Nanobody substitutions against a head-tail adaptor protein

The target is a head-tail adaptor protein from Hyphomicrobiales, or possibly one domain of it: MTRPGNFDRVIILERLTKVVQPSGSVKEQWQPLATVRAALIQKSATELLTGFGEEESGTTLFHMHYFAGLTTADRVSYSGTPYDLKEITEIGRRRGLILKATAST

The starting binder is a nanobody (VHH): QVQLQESGGGLVQAGGSLRLSCAASGTISSIYVTGWYRQAPGKQREWVAGILYDGLIDYADFVKGRFTISRDNAKNTVFLQMNSLKPEDTAVYYCNRHEEGVPVLNPPWGKGTQVTVSS

In silico complex, binder last:
């Protein structure tokens, strides 16, 4: 039961896309896939209270509306920083997603 | 469909200011999100700022406090006011517009507008 948060943050969903260069070689580039609203979920007291599965430093949780076809091969840009998606959890029946992400260096 | 034109770039000394414009031309029936992006030579395009249809605004951390996005709906134009410019802000700046939450594969990028900040 996730409280509908105020989706007050902007994130860019990005997908790695192959782009043919003028030389004929292929280079992969991240391209914007969609712009969506998200809530930034604080590291929860639940994670601290359970004592198990302690989150790695730098893990960020985003709560967004459902979006079909997003996979962990995609990434999120938030505040200009790319985040690698580690896990995507669906909430309800196509109501929302929780994205577990870590900042890329 | 909708054509986007970036303008307002130029050469400026560090500490200076520029105001970029993202003007839409043609028939506009639904524009929900405007985003500013930039690309420096040898780097990937990066998101800078965005404004959603209801006025929600966000910025990349590297421009917070220096850049301000705003919108004039009567002119179908979104602006990016850039203050306290640094040499690392040198890039071609692009805008795009699309419906929030709708996949936009290979969005149409314009030519952009060059911003050059000398040290």
């Amino acid at each position: 039961m996730t409280r509908p948060g105020n989706f007050d943050r902007v994130i860019i969903l990005e997908r790695l896309t192959k782009v043919v260069q003028p030389s004929g070689s292929v280079k992969e580039q991240w391209q914007p896939l969609a712009t969506v609203r998200a809530a930034l979920i604080q590291k929860s007291a639940t994670e601290l209270l359970t004592g198990f599965g302690e989150e790695e430093s730098g893990t960020t949780l985003f709560h967004m509306h459902y979006f079909a076809g997003l996979t962990t091969a995609d990434r999120v840009s938030y505040s200009g920083t790319p985040y690698d998606l580690k896990e995507i959890t669906e909430i309800g029946r196509r109501r929302g997603l929780i994205l577990k992400a870590t900042a890329s260096t | 469909q909708v054509q986007l034109q970036e303008s307002g770039g130029g050469l400026v000394q560090a500490g200076g200011s520029l105001r970029l414009s993202c003007a839409a031309s043609g028939t506009i029936s639904s524009i929900y999100v405007t985003g500013w992006y930039r690309q420096a030579p040898g780097k990937q395009r990066e998101w800078v700022a965005g404004i959603l249809y209801d006025g929600l605004i966000d910025y990349a951390d590297f421009v917070k406090g220096r850049f301000t996005i705003s919108r004039d709906n009567a002119k179908n134009t979104v602006f990016l006011q850039m203050n306290s410019l640094k040499p690392e802000d040198t890039a071609v700046y692009y805008c795009n517009r699309h419906e929030e939450g709708v996949p936009v594969l290979n969005p149409p990028w314009g030519k952009g507008t060059q911003v050059t900040v000398s040290s």

The site consists mostly of strand residues, including the target's V10, I12 and the stretch from P32 to R37, along with loop residues such as F67 and S79. The binder's CDR2 lies over V10 and R37, while its CDR3 makes backbone hydrogen bonds to L33 and T35. Residues are numbered sequentially along each chain, without an antibody numbering scheme.

All structures and binding effects here are computed, not measured. Each variant carries substitutions in the binder and is compared with the incumbent, the best design so far.

Problem. Is predicted binding impaired by L52Y+L56Y?

Solution. Yes, severely. In the starting design, both CDR2 leucines rest on the target's V10, with L52 also touching R37 and L56 touching D8. The variant has no reliable bound arrangement. Tyrosine adds a ring and a hydroxyl, which may fit this patch less well than a compact aliphatic side chain. The starting design remains the incumbent.

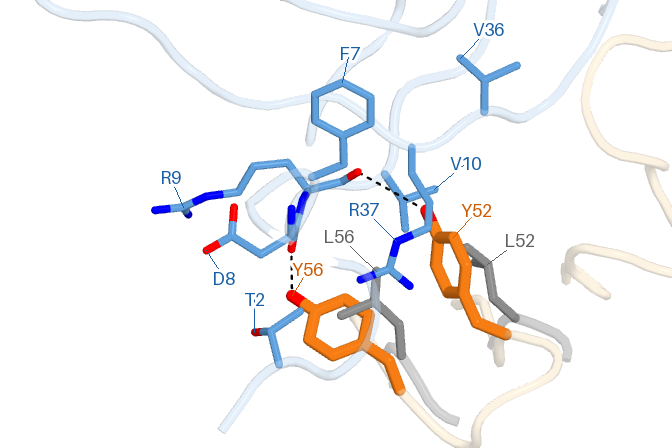
L52Y+L56Y near the target's D8, V10 and R37, with old side chains in gray, new ones in orange and target residues in blue. Dashes in these pictures mark polar contacts in a single prediction; a bond that most other predictions lack is treated as absent in the text.

Problem. Assess whether the L56T+P103W variant is likely to gain or lose affinity for the target.

Solution. It is likely to lose a great deal. Threonine offers less nonpolar surface to the target's V10, and tryptophan replaces a small, rigid CDR3 proline that sits against the target's F67. Either could explain why no convincing complex emerges.

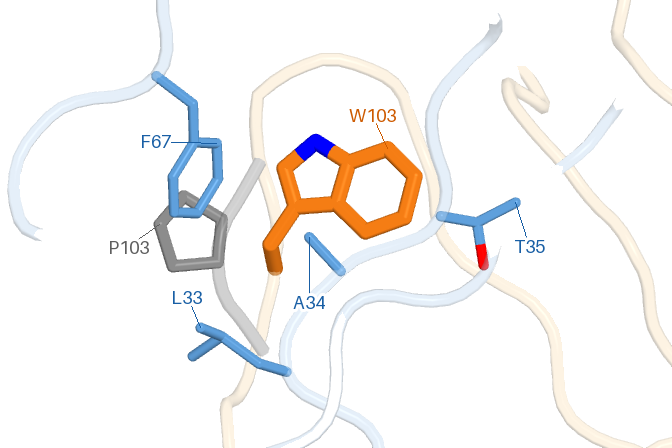
P103W near the target's L33, T35 and F67, with the variant overlaid on the earlier design's pose.

Problem. Predict the outcome of L52Y+D58T on complex formation with the target.

Solution. Complex formation is predicted to be strongly disfavoured. The binder's L52 and D58 both touch the target's V10 in the incumbent, but the variant cannot be placed with confidence. L52Y appears in both this loss and an earlier one, which casts suspicion on it, although removing the charge at 58 may also matter.

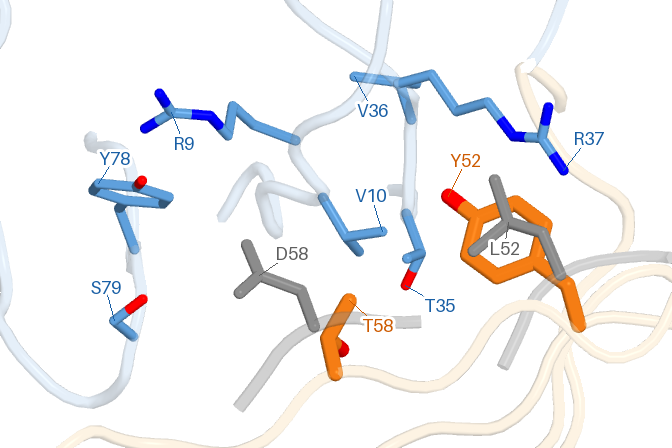
L52Y+D58T near the target's V10, R37 and S79.

Problem. Does T34V+P107M sacrifice predicted binding strength?

Solution. No, strength improves. Position 34 in CDR1 has no lasting contact with the target as either residue, and position 107 in CDR3 only grazes the target's P32 before and after. The contacts do not explain the gain. Valine might settle the binder's own fold, or methionine might relax the loop. Both substitutions are carried forward in the new incumbent.

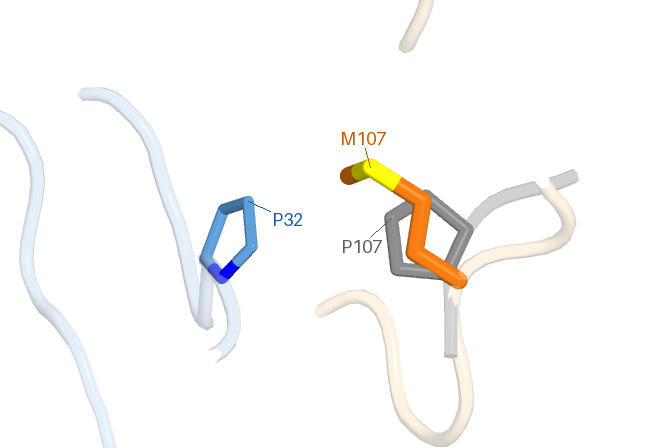
P107M near the target's P32.

Problem. Does L56M+L105E leave predicted binding unchanged?

Solution. No, binding goes down sharply. Methionine exchanges the branched leucine over the target's D8 and V10 for a more flexible chain. Glutamate puts a charge where CDR3 brushes the target's nonpolar L33. Both are plausible costs, but the modelled pose is too uncertain to show new contacts.

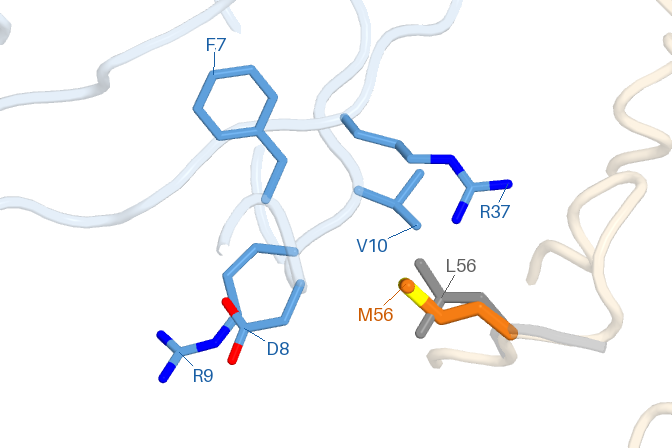
L56M near the target's D8, V10 and R37, superimposed on the earlier design's pose.

Problem. Is predicted binding impaired by L56M+P103R?

Solution. Yes, heavily. Alongside the same methionine, a long, charged arginine replaces the proline that meets the target's F67, and no dependable pose results. Like tryptophan, arginine removes the proline's backbone constraint, which may help shape CDR3.

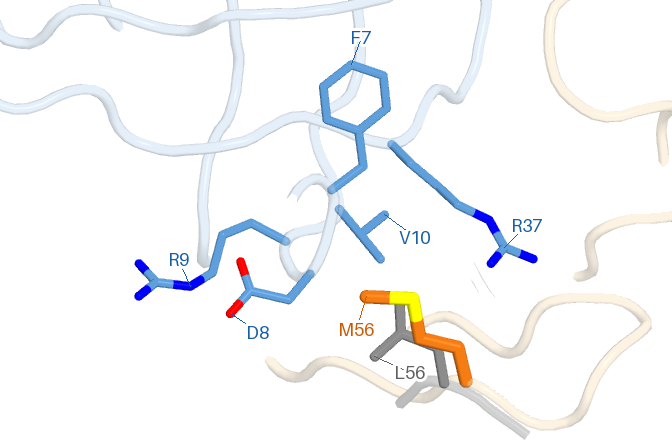
L56M near the target's F7, D8, V10 and R37.

Problem. Assess whether the V33A+L56M variant is likely to gain or lose affinity.

Solution. It is likely to lose affinity by a wide margin. The binder's V33 in CDR1 leans on the target's T35, and alanine may be too short to reach it. The variant's placement is again unresolved. L56M has now fared badly with three different partners, suggesting that hydrophobicity alone is not enough at 56 and that shape counts too.

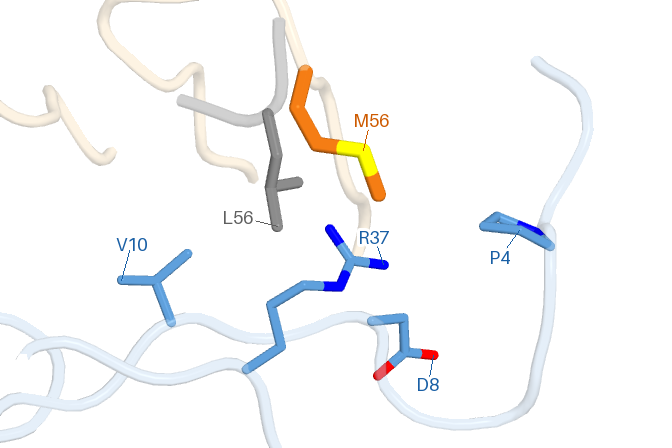
L56M near the target's D8, V10 and R37.

Problem. Predict the outcome of D58S+G101D on complex formation.

Solution. Complex formation is predicted to be much less favourable. Serine shortens and neutralises the side chain beside the target's V10. The binder's G101 makes a backbone hydrogen bond to the target's T35, and adding a side chain may restrict the shapes CDR3 can take there. With no trustworthy pose, these explanations remain tentative.

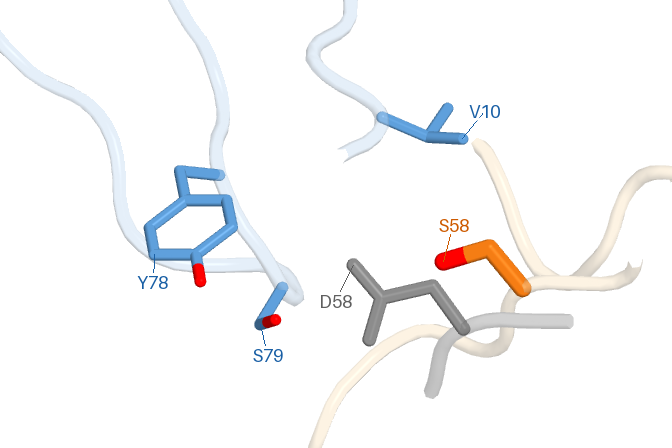
D58S near the target's V10, Y78 and S79.

Problem. Does Y59R+V104L sacrifice predicted binding strength?

Solution. Yes, strength is sacrificed. Position 59 in CDR2 only skims the target's S79 as either residue. In CDR3, L104 keeps the backbone hydrogen bond to the target's L33 and adds packing against P32 and L33. The binder's W47 also gains contact with G80, and its D58 packs against and hydrogen bonds to S79. These additions do not account for the loss, and they show that more contact need not mean a better design.

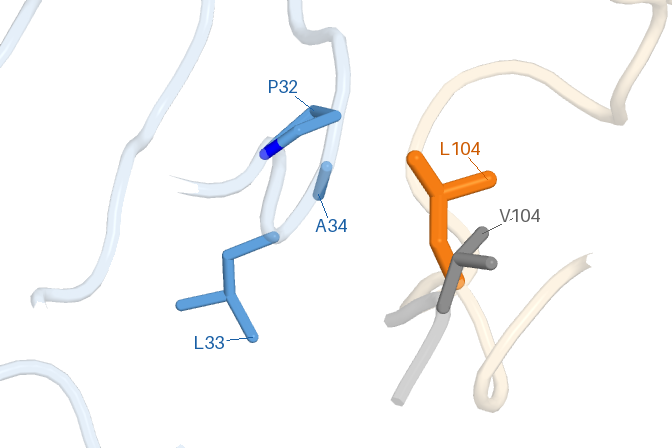
V104L near the target's P32, L33 and A34.

Problem. Does L52Q+N96G leave predicted binding unchanged?

Solution. No, binding drops steeply, and the pose becomes unreliable. Glutamine brings a polar amide to the spot where leucine meets the target's V10 and R37. N96, at the base of CDR3, hardly reaches the target's P32, but glycine there could loosen the loop's support.

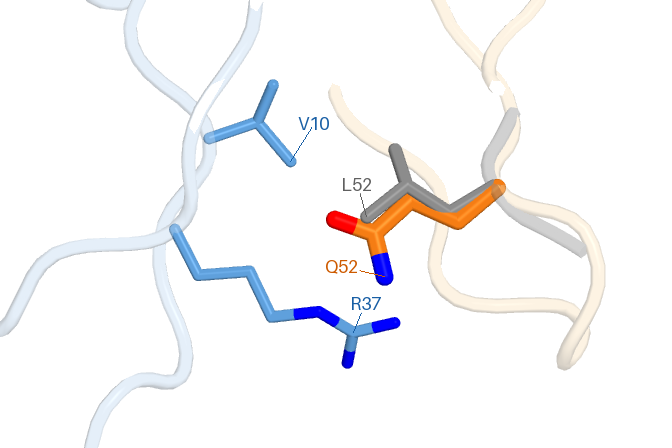
L52Q near the target's V10 and R37, overlaid on the earlier design's pose.

Problem. Is predicted binding impaired by L56F+G101E?

Solution. Yes, greatly. F56 still lies against the target's D8 and V10, while E101 keeps the backbone hydrogen bond to T35 and adds contact with V36. Glycine is therefore not essential for that bond. The contacts leave the loss unexplained, though a poorer fit at 56 or strain in CDR3 is possible.

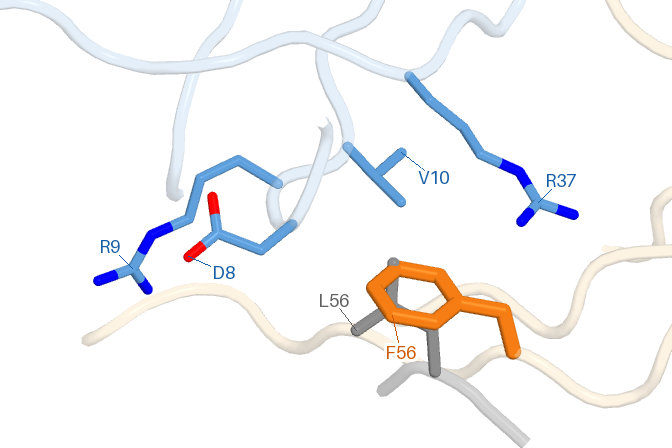
L56F near the target's D8, R9, V10 and R37.

Problem. Assess whether the D58E+L105F variant is likely to gain or lose affinity.

Solution. It is likely to lose much of its affinity. E58 touches the target's V10 as aspartate does, and F105, like leucine, only brushes L33. Each substitution keeps the general chemistry while adding size, without finding a new partner. The contacts offer no clear cause for the drop.

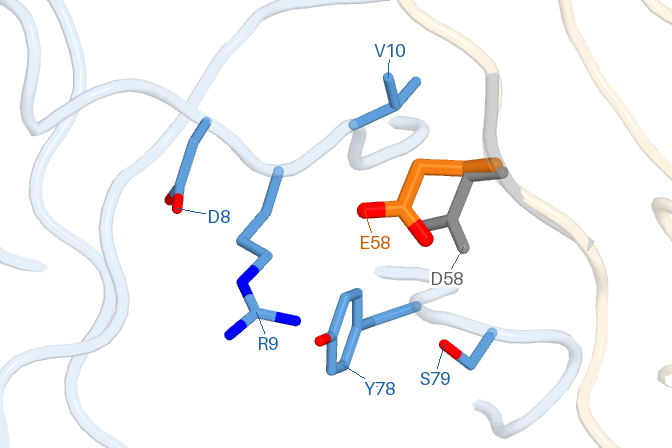
D58E near the target's V10, Y78 and S79.

Problem. Predict the outcome of S30D+I31N on complex formation.

Solution. Complex formation is predicted to be favoured. Neither CDR1 position makes steady contact with the target, before or after. Elsewhere, the binder's D58 gains a hydrogen bond to the target's S79, and its E100 trades a salt bridge with R37 for a hydrogen bond to that residue's backbone. The effect seems indirect, perhaps through the shape of a more polar CDR1. This variant becomes the incumbent, retaining T34V+P107M.

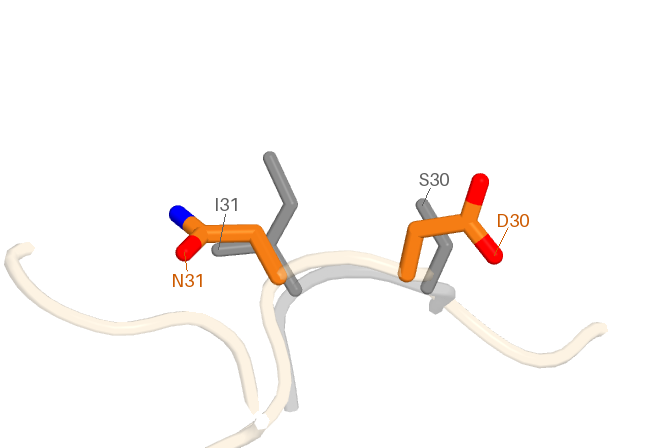
S30D+I31N, with no target residue close enough to be drawn.

Problem. Does L52W+H98Q sacrifice predicted binding strength?

Solution. Yes, a large amount. Tryptophan is much bulkier than the leucine against the target's V10 and R37, and glutamine removes the CDR3 histidine ring that rests on T35. No credible pose is found. Aromatic and polar replacements at 52 have both accompanied large losses, consistent with a preference for leucine's size and nonpolar character.

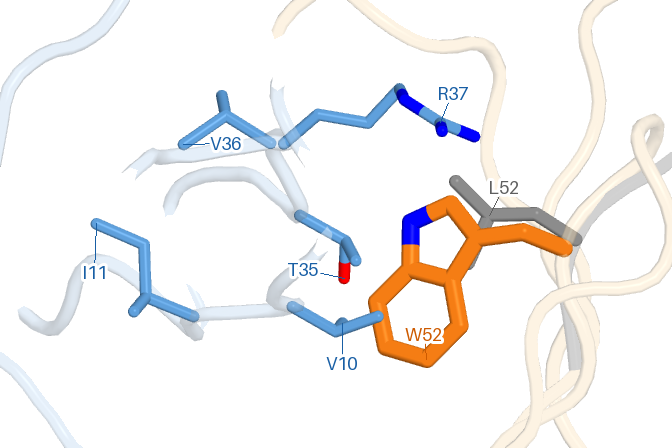
L52W near the target's V10, T35 and R37, laid over the earlier design's pose.

Problem. Does D30S+L105E leave predicted binding unchanged?

Solution. No, binding goes down. In the current incumbent, L105 packs against the target's R15, T17 and L33. Glutamate holds none of these contacts, even with the positively charged R15 as a possible partner. The binder's H98 gains a hydrogen bond to T35 and its M107 packs on P32, without making up the difference. Lost packing at 105 is a reasonable explanation, but the return to serine at 30, still away from the target, may contribute.

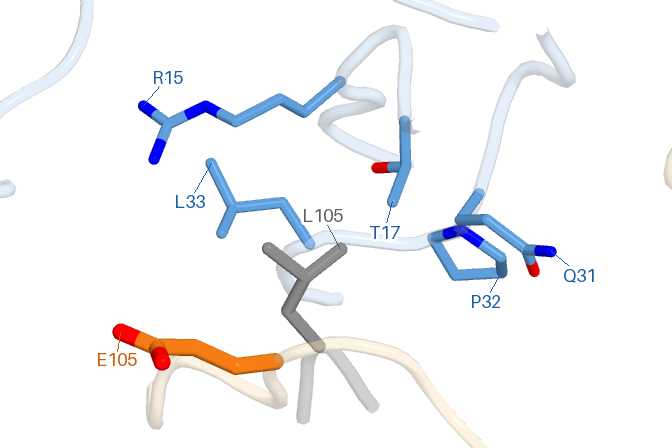
L105E near the target's R15, T17 and L33.

Problem. Is predicted binding impaired by L52Y+G101F?

Solution. Yes, markedly, and the variant has no well-defined position on the target. Rings replace both the leucine over the target's V10 and R37 and the glycine whose backbone pairs with T35. Each position has featured in earlier large losses, so either substitution could be responsible.

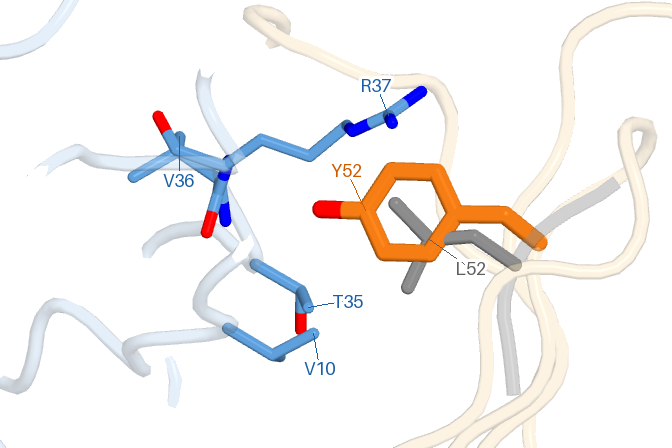
L52Y near the target's V10, T35, V36 and R37.

The best design overall carries S30D+I31N+T34V+P107M: QVQLQESGGGLVQAGGSLRLSCAASGTISDNYVVGWYRQAPGKQREWVAGILYDGLIDYADFVKGRFTISRDNAKNTVFLQMNSLKPEDTAVYYCNRHEEGVPVLNMPWGKGTQVTVSS

It is predicted to bind far better than the starting design, and its interface is modelled with moderate confidence.

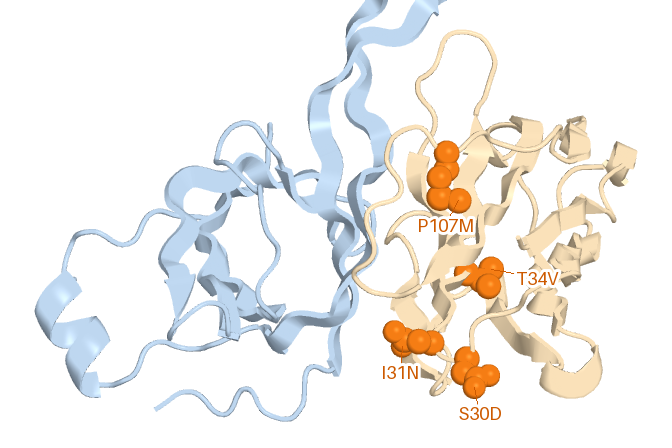
The whole final complex, with the target in pale blue, the binder in pale orange and side chains that differ from the start as orange spheres.

The predictions favour a binder that covers the target's V10 with branched, nonpolar side chains, here L52 and L56. Acidic residues flank them, with D54 forming a salt bridge to the target's R37 and D58 hydrogen bonding to S79. In CDR3, the backbones of G101 and V104 pair with the target's T35 and L33, E100 bonds to the backbone of R37, P103 meets F67, and L105 covers R15, T17 and L33. The binder's V33 and H98 rest on T35. The framework adds aromatic packing, with W47 on I12 and S79 and with Y37 and W109 on P32, as well as a backbone bond from D61 to S79.

The predictions argue against aromatic or polar replacements at 52 and 56, methionine at 56, changing D58, adding a side chain at 101, replacing P103, and placing a charge or ring at 105. Because every substitution comes in a pair, none of these preferences is isolated. The computed gains come from positions with little or no target contact, so the favoured approach is to preserve the contacting core and vary the residues around it.